Nanobody design against a Drosophilinae MD-2-related lipid-recognition protein

The starting design is a nanobody (VHH) that rests all three CDRs on an MD-2-related lipid-recognition domain-containing protein from Drosophilinae. Structures and binding outcomes alike are computer predictions, with nothing measured.

Target sequence: MWLQLGLWMLLNEATHARLLKFTNVKCLELPTNGGFCRYDYCRLKVVRRNHVELSLKVTLLELPVTNLTTRLQCFQRRDGYRPFLYNILFDFCKLMGARKYQLSFERFVFDTIRQHSNFNHTCPWTENYMMVDKFALDINKMNMPVPPGVYRLDFTFYAYGIARSLTQVYFEKLD

Starting nanobody: QVQLQESGGGLVQAGGSLRLSCAASGNPYALFLVGWYRQAPGKEREFVAAIIGNTITDYADSVKGRFTISRDNAKNTVYLQMNSLKPEDTAVYYCASNNRQYWGQGTQVTVSS

Predicted structure:
């Protein structure tokens, strides 16, 4: 009886596909940008069923950059997108440069992106671009304890205290 | 609105063990990122351990190998298993969630020699 119950539980888990995938992306130059940066491209590519890759590139028009702050906000879709759990302001230069950056939501997010980006050095930022290439969500690496549903993460980048750009990534979680 | 509640504190002899629990009300998903902190009398609050999601953990050097943070998603609870307790571990222990946005009221741990 216990072996059969254990087998039944395993078979039921195997028939419930878990999924975490991008569903949309929007990349916005903010009104206060003042020519600091521009998006070169910002897109999703469906490579295969349930595998969606994000690629985006931002050209930086004022270099070097020594002051970058990011606001990371999470929203859950109900009768509209409503604030959900996270609204975090952090120093991007410190995140990229600190070997012992504290365990945090922003570290968790950027550690998974880092391998698909040029986010591999600290400020002064001397490259004329910031890029994410062919990044796909992986539920085994980013299995957050959140309900199934549709979500949006907003990344607002500030340079020298001025809001420059907004990247909105939309994703779906199925359990 | 998220409220956190610690439990499992108490008096224990040196070398003993305790298991602390952190439960959330209001939003059960507020426990995605949880940290344990402690404060001894006359000292600043210090980091003890943290967990993100299911398996990503971090510990203060003073507790590595003795303390284990874990999560039970079915019970929506984060645990701190404290083994080989020392008098220096005596403190009020707090759980905090969501990048330390929400804090519990604390639970006293007292380790007698």
């Amino acid at each position: 009886m216990w072996l059969q119950l254990g087998l039944w539980m395993l078979l039921n888990e195997a028939t419930h596909a878990r999924l975490l995938k991008f569903t949309n992306v929007k990349c916005l130059e903010l009104p206060t940008n003042g020519g600091f940066c521009r998006y070169d491209y910002c897109r999703l590519k469906v490579v295969r069923r349930n595998h969606v890759e994000l690629s985006l590139k931002v050209t930086l028009l004022e270099l070097p950059v020594t002051n970058l702050t990011t606001r990371l906000q999470c929203f859950q879709r109900r009768d509209g997108y409503r604030p959900f759990l996270y609204n975090i302001l952090f120093d991007f230069c410190k995140l990229m440069g600190a070997r012992k950056y504290q365990l945090s939501f922003e570290r968790f997010v950027f550690d998974t992106i880092r391998q698909h980006s040029n986010f591999n050095h600290t400020c002064p930022w001397t490259e004329n671009y910031m890029m994410v290439d062919k990044f796909a969500l992986d539920i085994n690496k980013m299995n957050m304890p959140v309900p199934p549903g549709v979500y949006r993460l907003d990344f607002t980048f500030y340079a020298y205290g001025i809001a420059r750009s907004l990247t909105q990534v939309y994703f779906e979680k199925l359990d | 609105q998220v409220q956190l509640q610690e439990s499992g504190g108490g008096l224990v002899q040196a070398g003993g063990s305790l298991r602390l629990s952190c439960a959330a009300s209001g939003n059960p998903y507020a426990l995605f990122l949880v940290g344990w902190y402690r404060q001894a009398p006359g000292k600043e609050r210090e980091f003890v351990a943290a967990i993100i999601g299911n398996t990503i953990t971090d510990y203060a050097d003073s507790v590595k190998g003795r303390f284990t943070i874990s999560r039970d998603n079915a019970k929506n609870t984060v645990y701190l298993q404290m083994n080989s307790l020392k008098p220096e571990d005596t403190a009020v222990y707090y759980c905090a969630s969501n990048n330390r946005q929400y804090w519990g009221q604390g639970t006293q741990v007292t380790v007698s020699s």

Numbering is sequential along each chain, not by an antibody scheme, and edits always refer to the binder. The site comprises the target's strand residues F84 and Y86–I88, its helix at F105–F108, and nearby loops.

In CDR1, Y29 lies against target P145–P147, F32 against a patch including target Y86, F105 and F108, and L33 against target S104 and F105. CDR2 surrounds target L103 with A50, I52, I56 and D58. In CDR3, N98 hydrogen-bonds to the backbone of target L85, and N99 to target E106 and the F105 backbone.

Variant 1. A50D with N99D is disfavored by the calculation relative to the start. The model cannot place this variant reliably, so its contacts are unknown. One aspartate replaces an alanine touching the target's hydrophobic L103, and the other replaces an asparagine bonded to its acidic E106. Both are plausibly poor places for negative charge, but their effects cannot be separated.

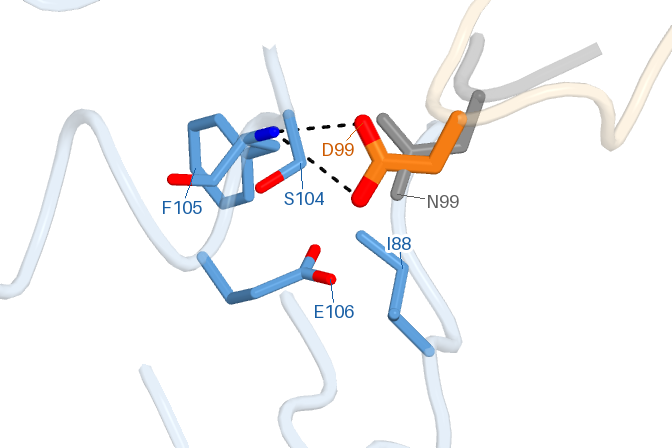
Binder edit N99D near target I88, S104, F105 and E106, with the old side chain gray, the new one orange and target residues blue. Each close-up shows one of several predicted models, with close polar atoms joined by dashes; the text counts only contacts that most of the models share.

Variant 2. The calculation favors N98G with N99G. The asparagines' hydrogen bonds disappear, and the glycines only graze the target's L85–I88 stretch. Elsewhere, binder framework residues Y37 and F47 engage target Q102, and binder D58 bonds to the backbone of target L103, while CDR1 gives up some packing. A slimmer, more flexible CDR3 may let the nanobody settle differently, though neither glycine can be credited alone. This becomes the current lead.

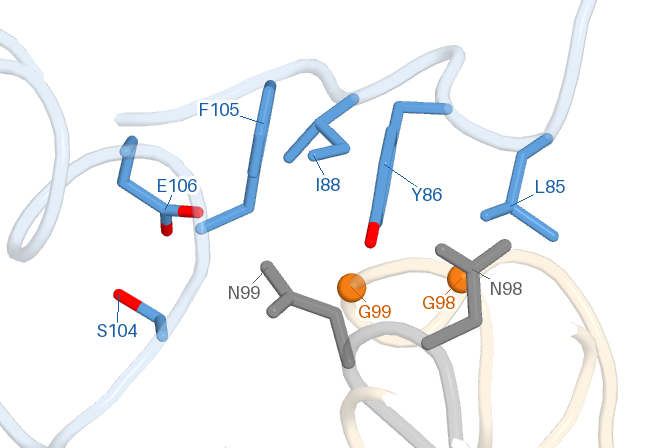
Binder edits N98G and N99G beside target L85, Y86, I88 and S104–E106.

Variant 3. G99R with R100K is strongly disfavored, and no dependable binding mode emerges. In the current lead, G99 sits near target Y86 and I88, and binder R100 forms a salt bridge with target E106. Arginine may be too large for position 99, or lysine may reproduce that bridge poorly despite keeping the charge.

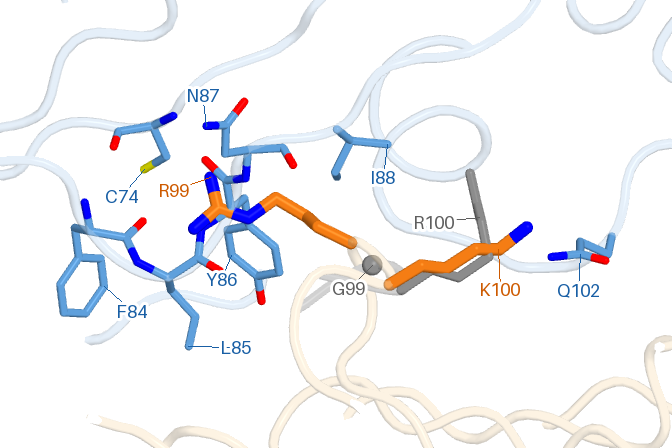
Binder edits G99R and R100K, laid onto the earlier design's pose, with target F84–I88 and Q102.

Variant 4. I52M is favored by the calculation. In CDR2, isoleucine touches target L103, F108 and P145, whereas methionine concentrates on F108. Binder F32 gains contact with target N143, binder L33 reaches target L103, and the backbone of binder Y59 bonds to target K100. The unbranched, flexible side chain may fit the aromatic ring more comfortably and let its neighbors adjust. M52 joins both glycines in the current lead.

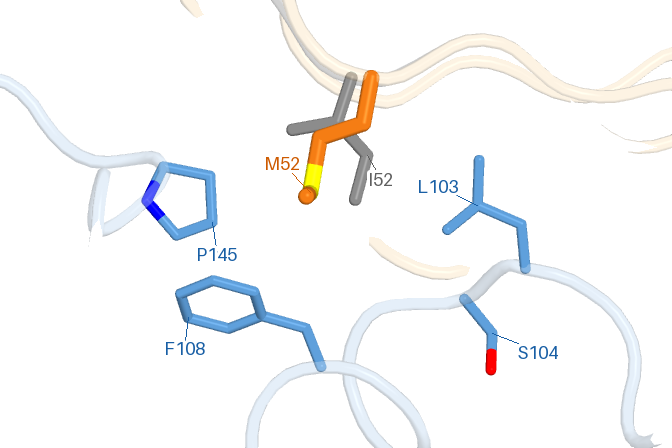
Binder edit I52M among target L103, S104, F108 and P145.

Variant 5. F32W leaves the prediction essentially unchanged. Tryptophan meets target N143 and P145 just as phenylalanine does, so this CDR1 position seems to have room for a larger ring but little use for it. F32 stays.

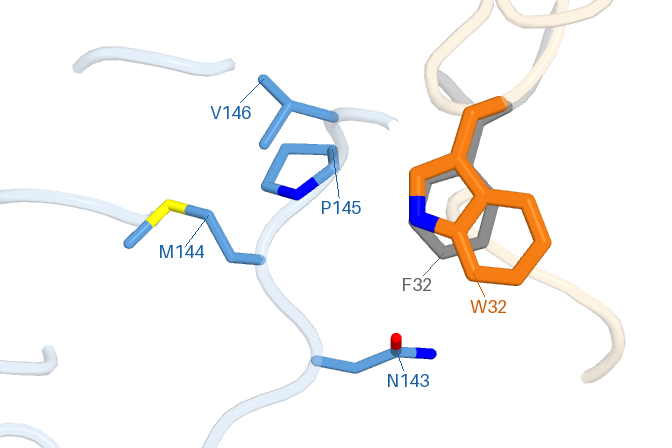
Binder edit F32W beside target N143–V146.

Variant 6. The calculation strongly disfavors G99N. The restored asparagine again contacts target I88 and S104 and bonds to E106 and the F105 backbone. However, the binder loses Y37's bond to target Q102, L33's contact with target F105 and F32's with target N143. This single edit shows that glycine matters here, and suggests that local hydrogen bonds do not repay a poorer overall fit.

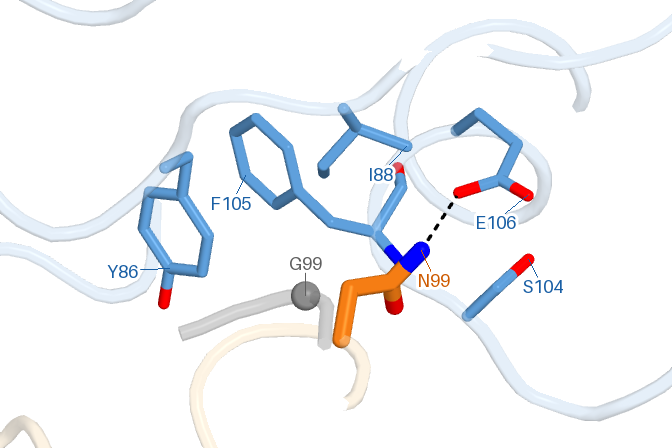
Binder edit G99N with target Y86, I88 and S104–E106.

Variant 7. G98A is neither favored nor disfavored. The methyl group makes firmer contact with target L85 and Y86, and binder N27 also meets L85, but the binder's Y59 and Q101 lose hydrogen bonds. Gains and losses may cancel. Position 98 tolerates a small side chain, and the current lead keeps glycine.

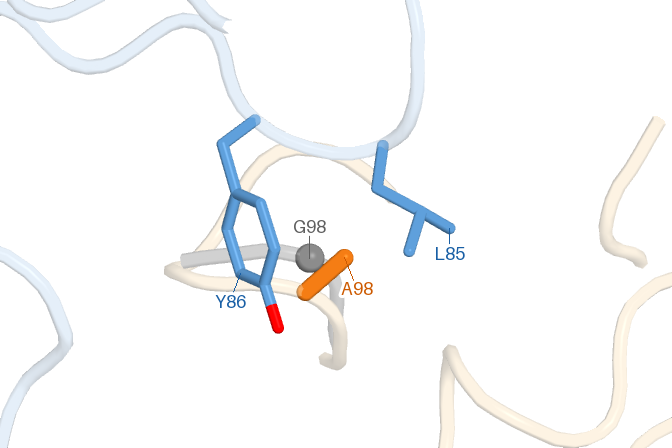
Binder edit G98A next to target L85 and Y86.

Variant 8. D58P is heavily disfavored and leaves the model without a settled complex. In the current lead, this CDR2 aspartate touches target L103, bonds to its backbone and forms a salt bridge with target R107. Proline cannot supply those polar interactions and may also distort the binder's strand, so either effect could be responsible.

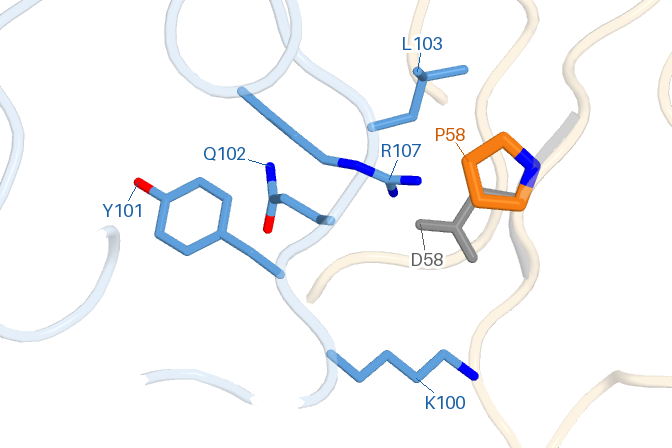
Binder edit D58P, laid onto the earlier design's pose, near target K100–L103 and R107.

Variant 9. F32W with G99N is disfavored by the calculation. W32 keeps contact with target P145 but not N143, while N99 bonds to target E106 and the F105 backbone. The binder loses the bonds from D58 to target L103 and from Y59 to target K100. Variants 5 and 6 point to the asparagine as the likely cause, though the contacts do not explain why the penalty is milder here.

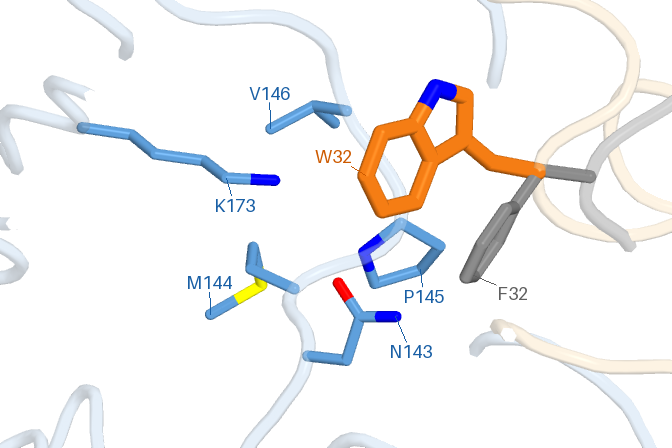
Binder edit F32W with target N143–V146 and K173.

Variant 10. With L33F, the calculation shows no clear preference. The ring keeps leucine's contacts with target L103–F105 and extends to Y86 and P145. Meanwhile, binder Y29 leaves target V146, binder F32 leaves target N143, and binder Q101 loses its bond to target Y86. The extra bulk appears to redistribute contact without improving it, and L33 stays.

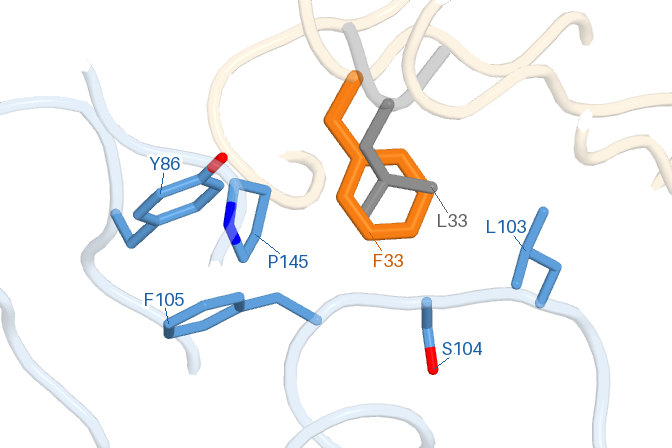
Binder edit L33F among target Y86, L103–F105 and P145.

Variant 11. The calculation favors N27I. This CDR1 asparagine only brushes target F84 and L85, while isoleucine rests against the F84 ring. A hydrophobic side chain probably suits that surface better, enough to outweigh losing binder L33's contact with target L103 and binder Q101's bond to target Y86. I27 is carried into the current lead.

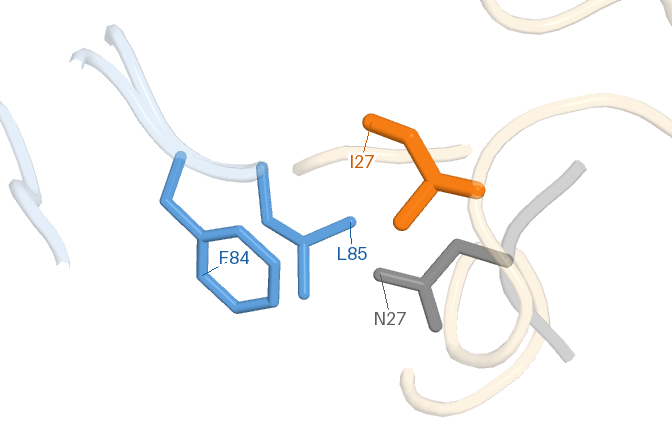
Binder edit N27I beside target F84 and L85.

Variant 12. Y29A with G99Q is strongly disfavored. Position 29 trades its contact with target P147 for F84 and V146. Q99 bonds to target E106, while binder R100 loses its salt bridge to that residue, which suggests competition. The bonds from binder Y37 to target Q102 and from binder Q101 to target N87 also go. Glutamine fits the pattern at position 99, but removing the tyrosine may contribute.

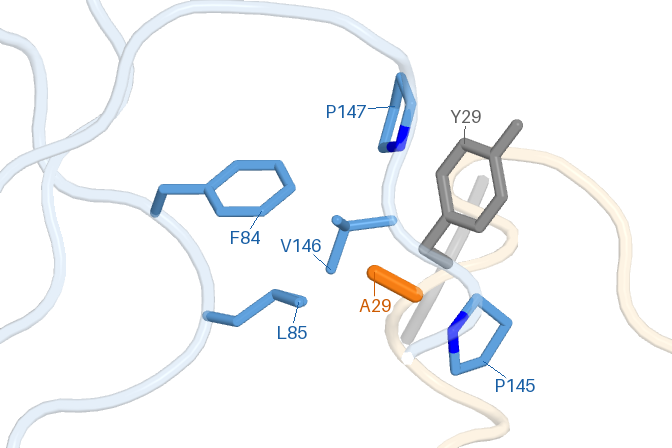
Binder edit Y29A with target F84, L85 and P145–P147.

Variant 13. T57W with G98L is sharply disfavored, and its placement is too uncertain to read contacts from. Both edits add bulk where the current lead only skims the target, at L103 for position 57 and L85–I88 for position 98. Crowding is plausible at either, since light contact need not mean spare room.

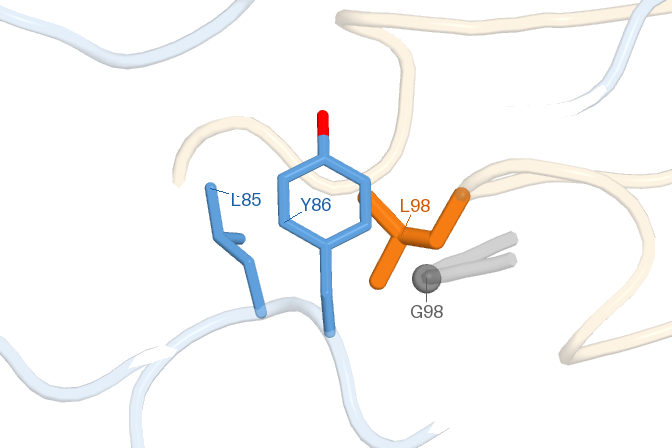
Binder edit G98L next to target L85 and Y86.

Variant 14. The calculation strongly disfavors G99D. Aspartate makes only glancing contact with target L85, N87 and I88, and binder D58 loses its salt bridge with target R107. An unpaired charge near the target's strand may be costly, as may the loss of glycine's backbone freedom.

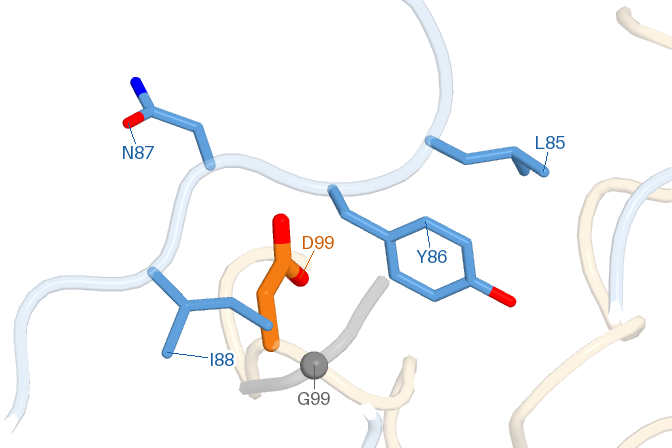
Binder edit G99D alongside target L85–I88.

Variant 15. G99N, now alongside I27, is strongly disfavored. Asparagine recovers its contacts with target I88 and S104 and its bonds to E106 and the F105 backbone, while binder L33 loses target F105. That loss also occurs in variant 6, but alone it hardly explains so large a penalty.

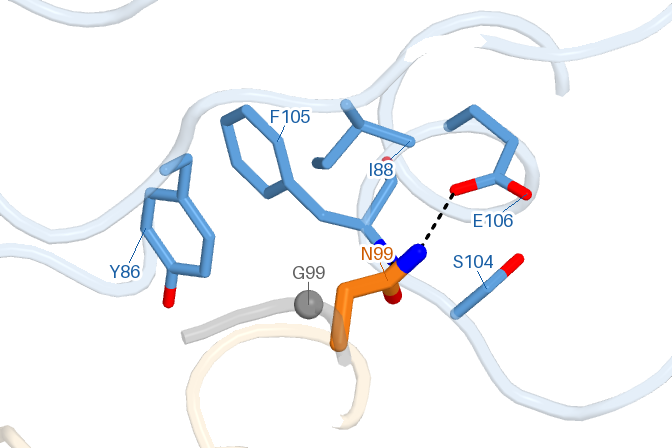
Binder edit G99N near target Y86, I88 and S104–E106.

The best design is variant 11, carrying N27I, I52M, N98G and N99G. The calculation favors it strongly over the start, although its predicted interface is only moderately confident.

Final nanobody: QVQLQESGGGLVQAGGSLRLSCAASGIPYALFLVGWYRQAPGKEREFVAAIMGNTITDYADSVKGRFTISRDNAKNTVYLQMNSLKPEDTAVYYCASGGRQYWGQGTQVTVSS

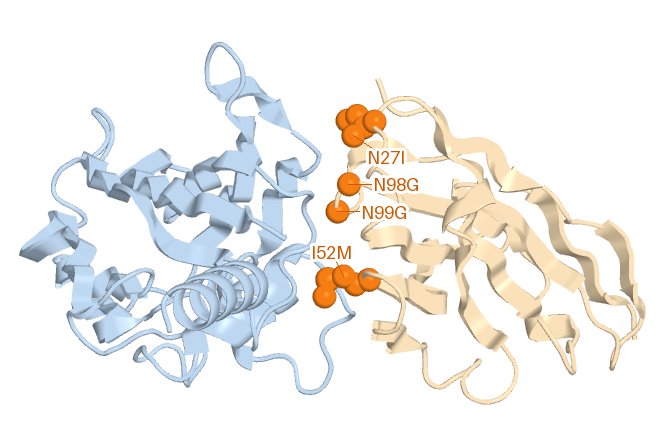
The final complex, with the target pale blue, the binder pale orange and side chains that differ from the start as orange spheres.

For this target, the predictions favor hydrophobic binder side chains against its nonpolar surface: isoleucine at 27 for target F84, and methionine at 52 for target F108 and P145. Binder Y29, F32 and L33 cover target P147, P145 and F105, and larger rings at 32 or 33 bring no predicted gain. Binder A50 and I56 flank target L103.

The modelled polar anchors are binder D58 with target L103 and R107, and binder R100 with target E106. Binder Y37 and F47 meet target Q102, binder D61 pairs with target K100, and binder Q101 bonds to target N87. Of these, only D58 is edited alone, and only to proline, which is best avoided.

Above all, the predictions favor a compact CDR3, with glycine or alanine at 98 and glycine at 99. Asparagine and aspartate at 99 are each disfavored alone, as are the pairs containing glutamine or arginine there, and the pair adding bulk at 57 and 98. Extra hydrogen bonds from position 99 do not make up for losing its glycine.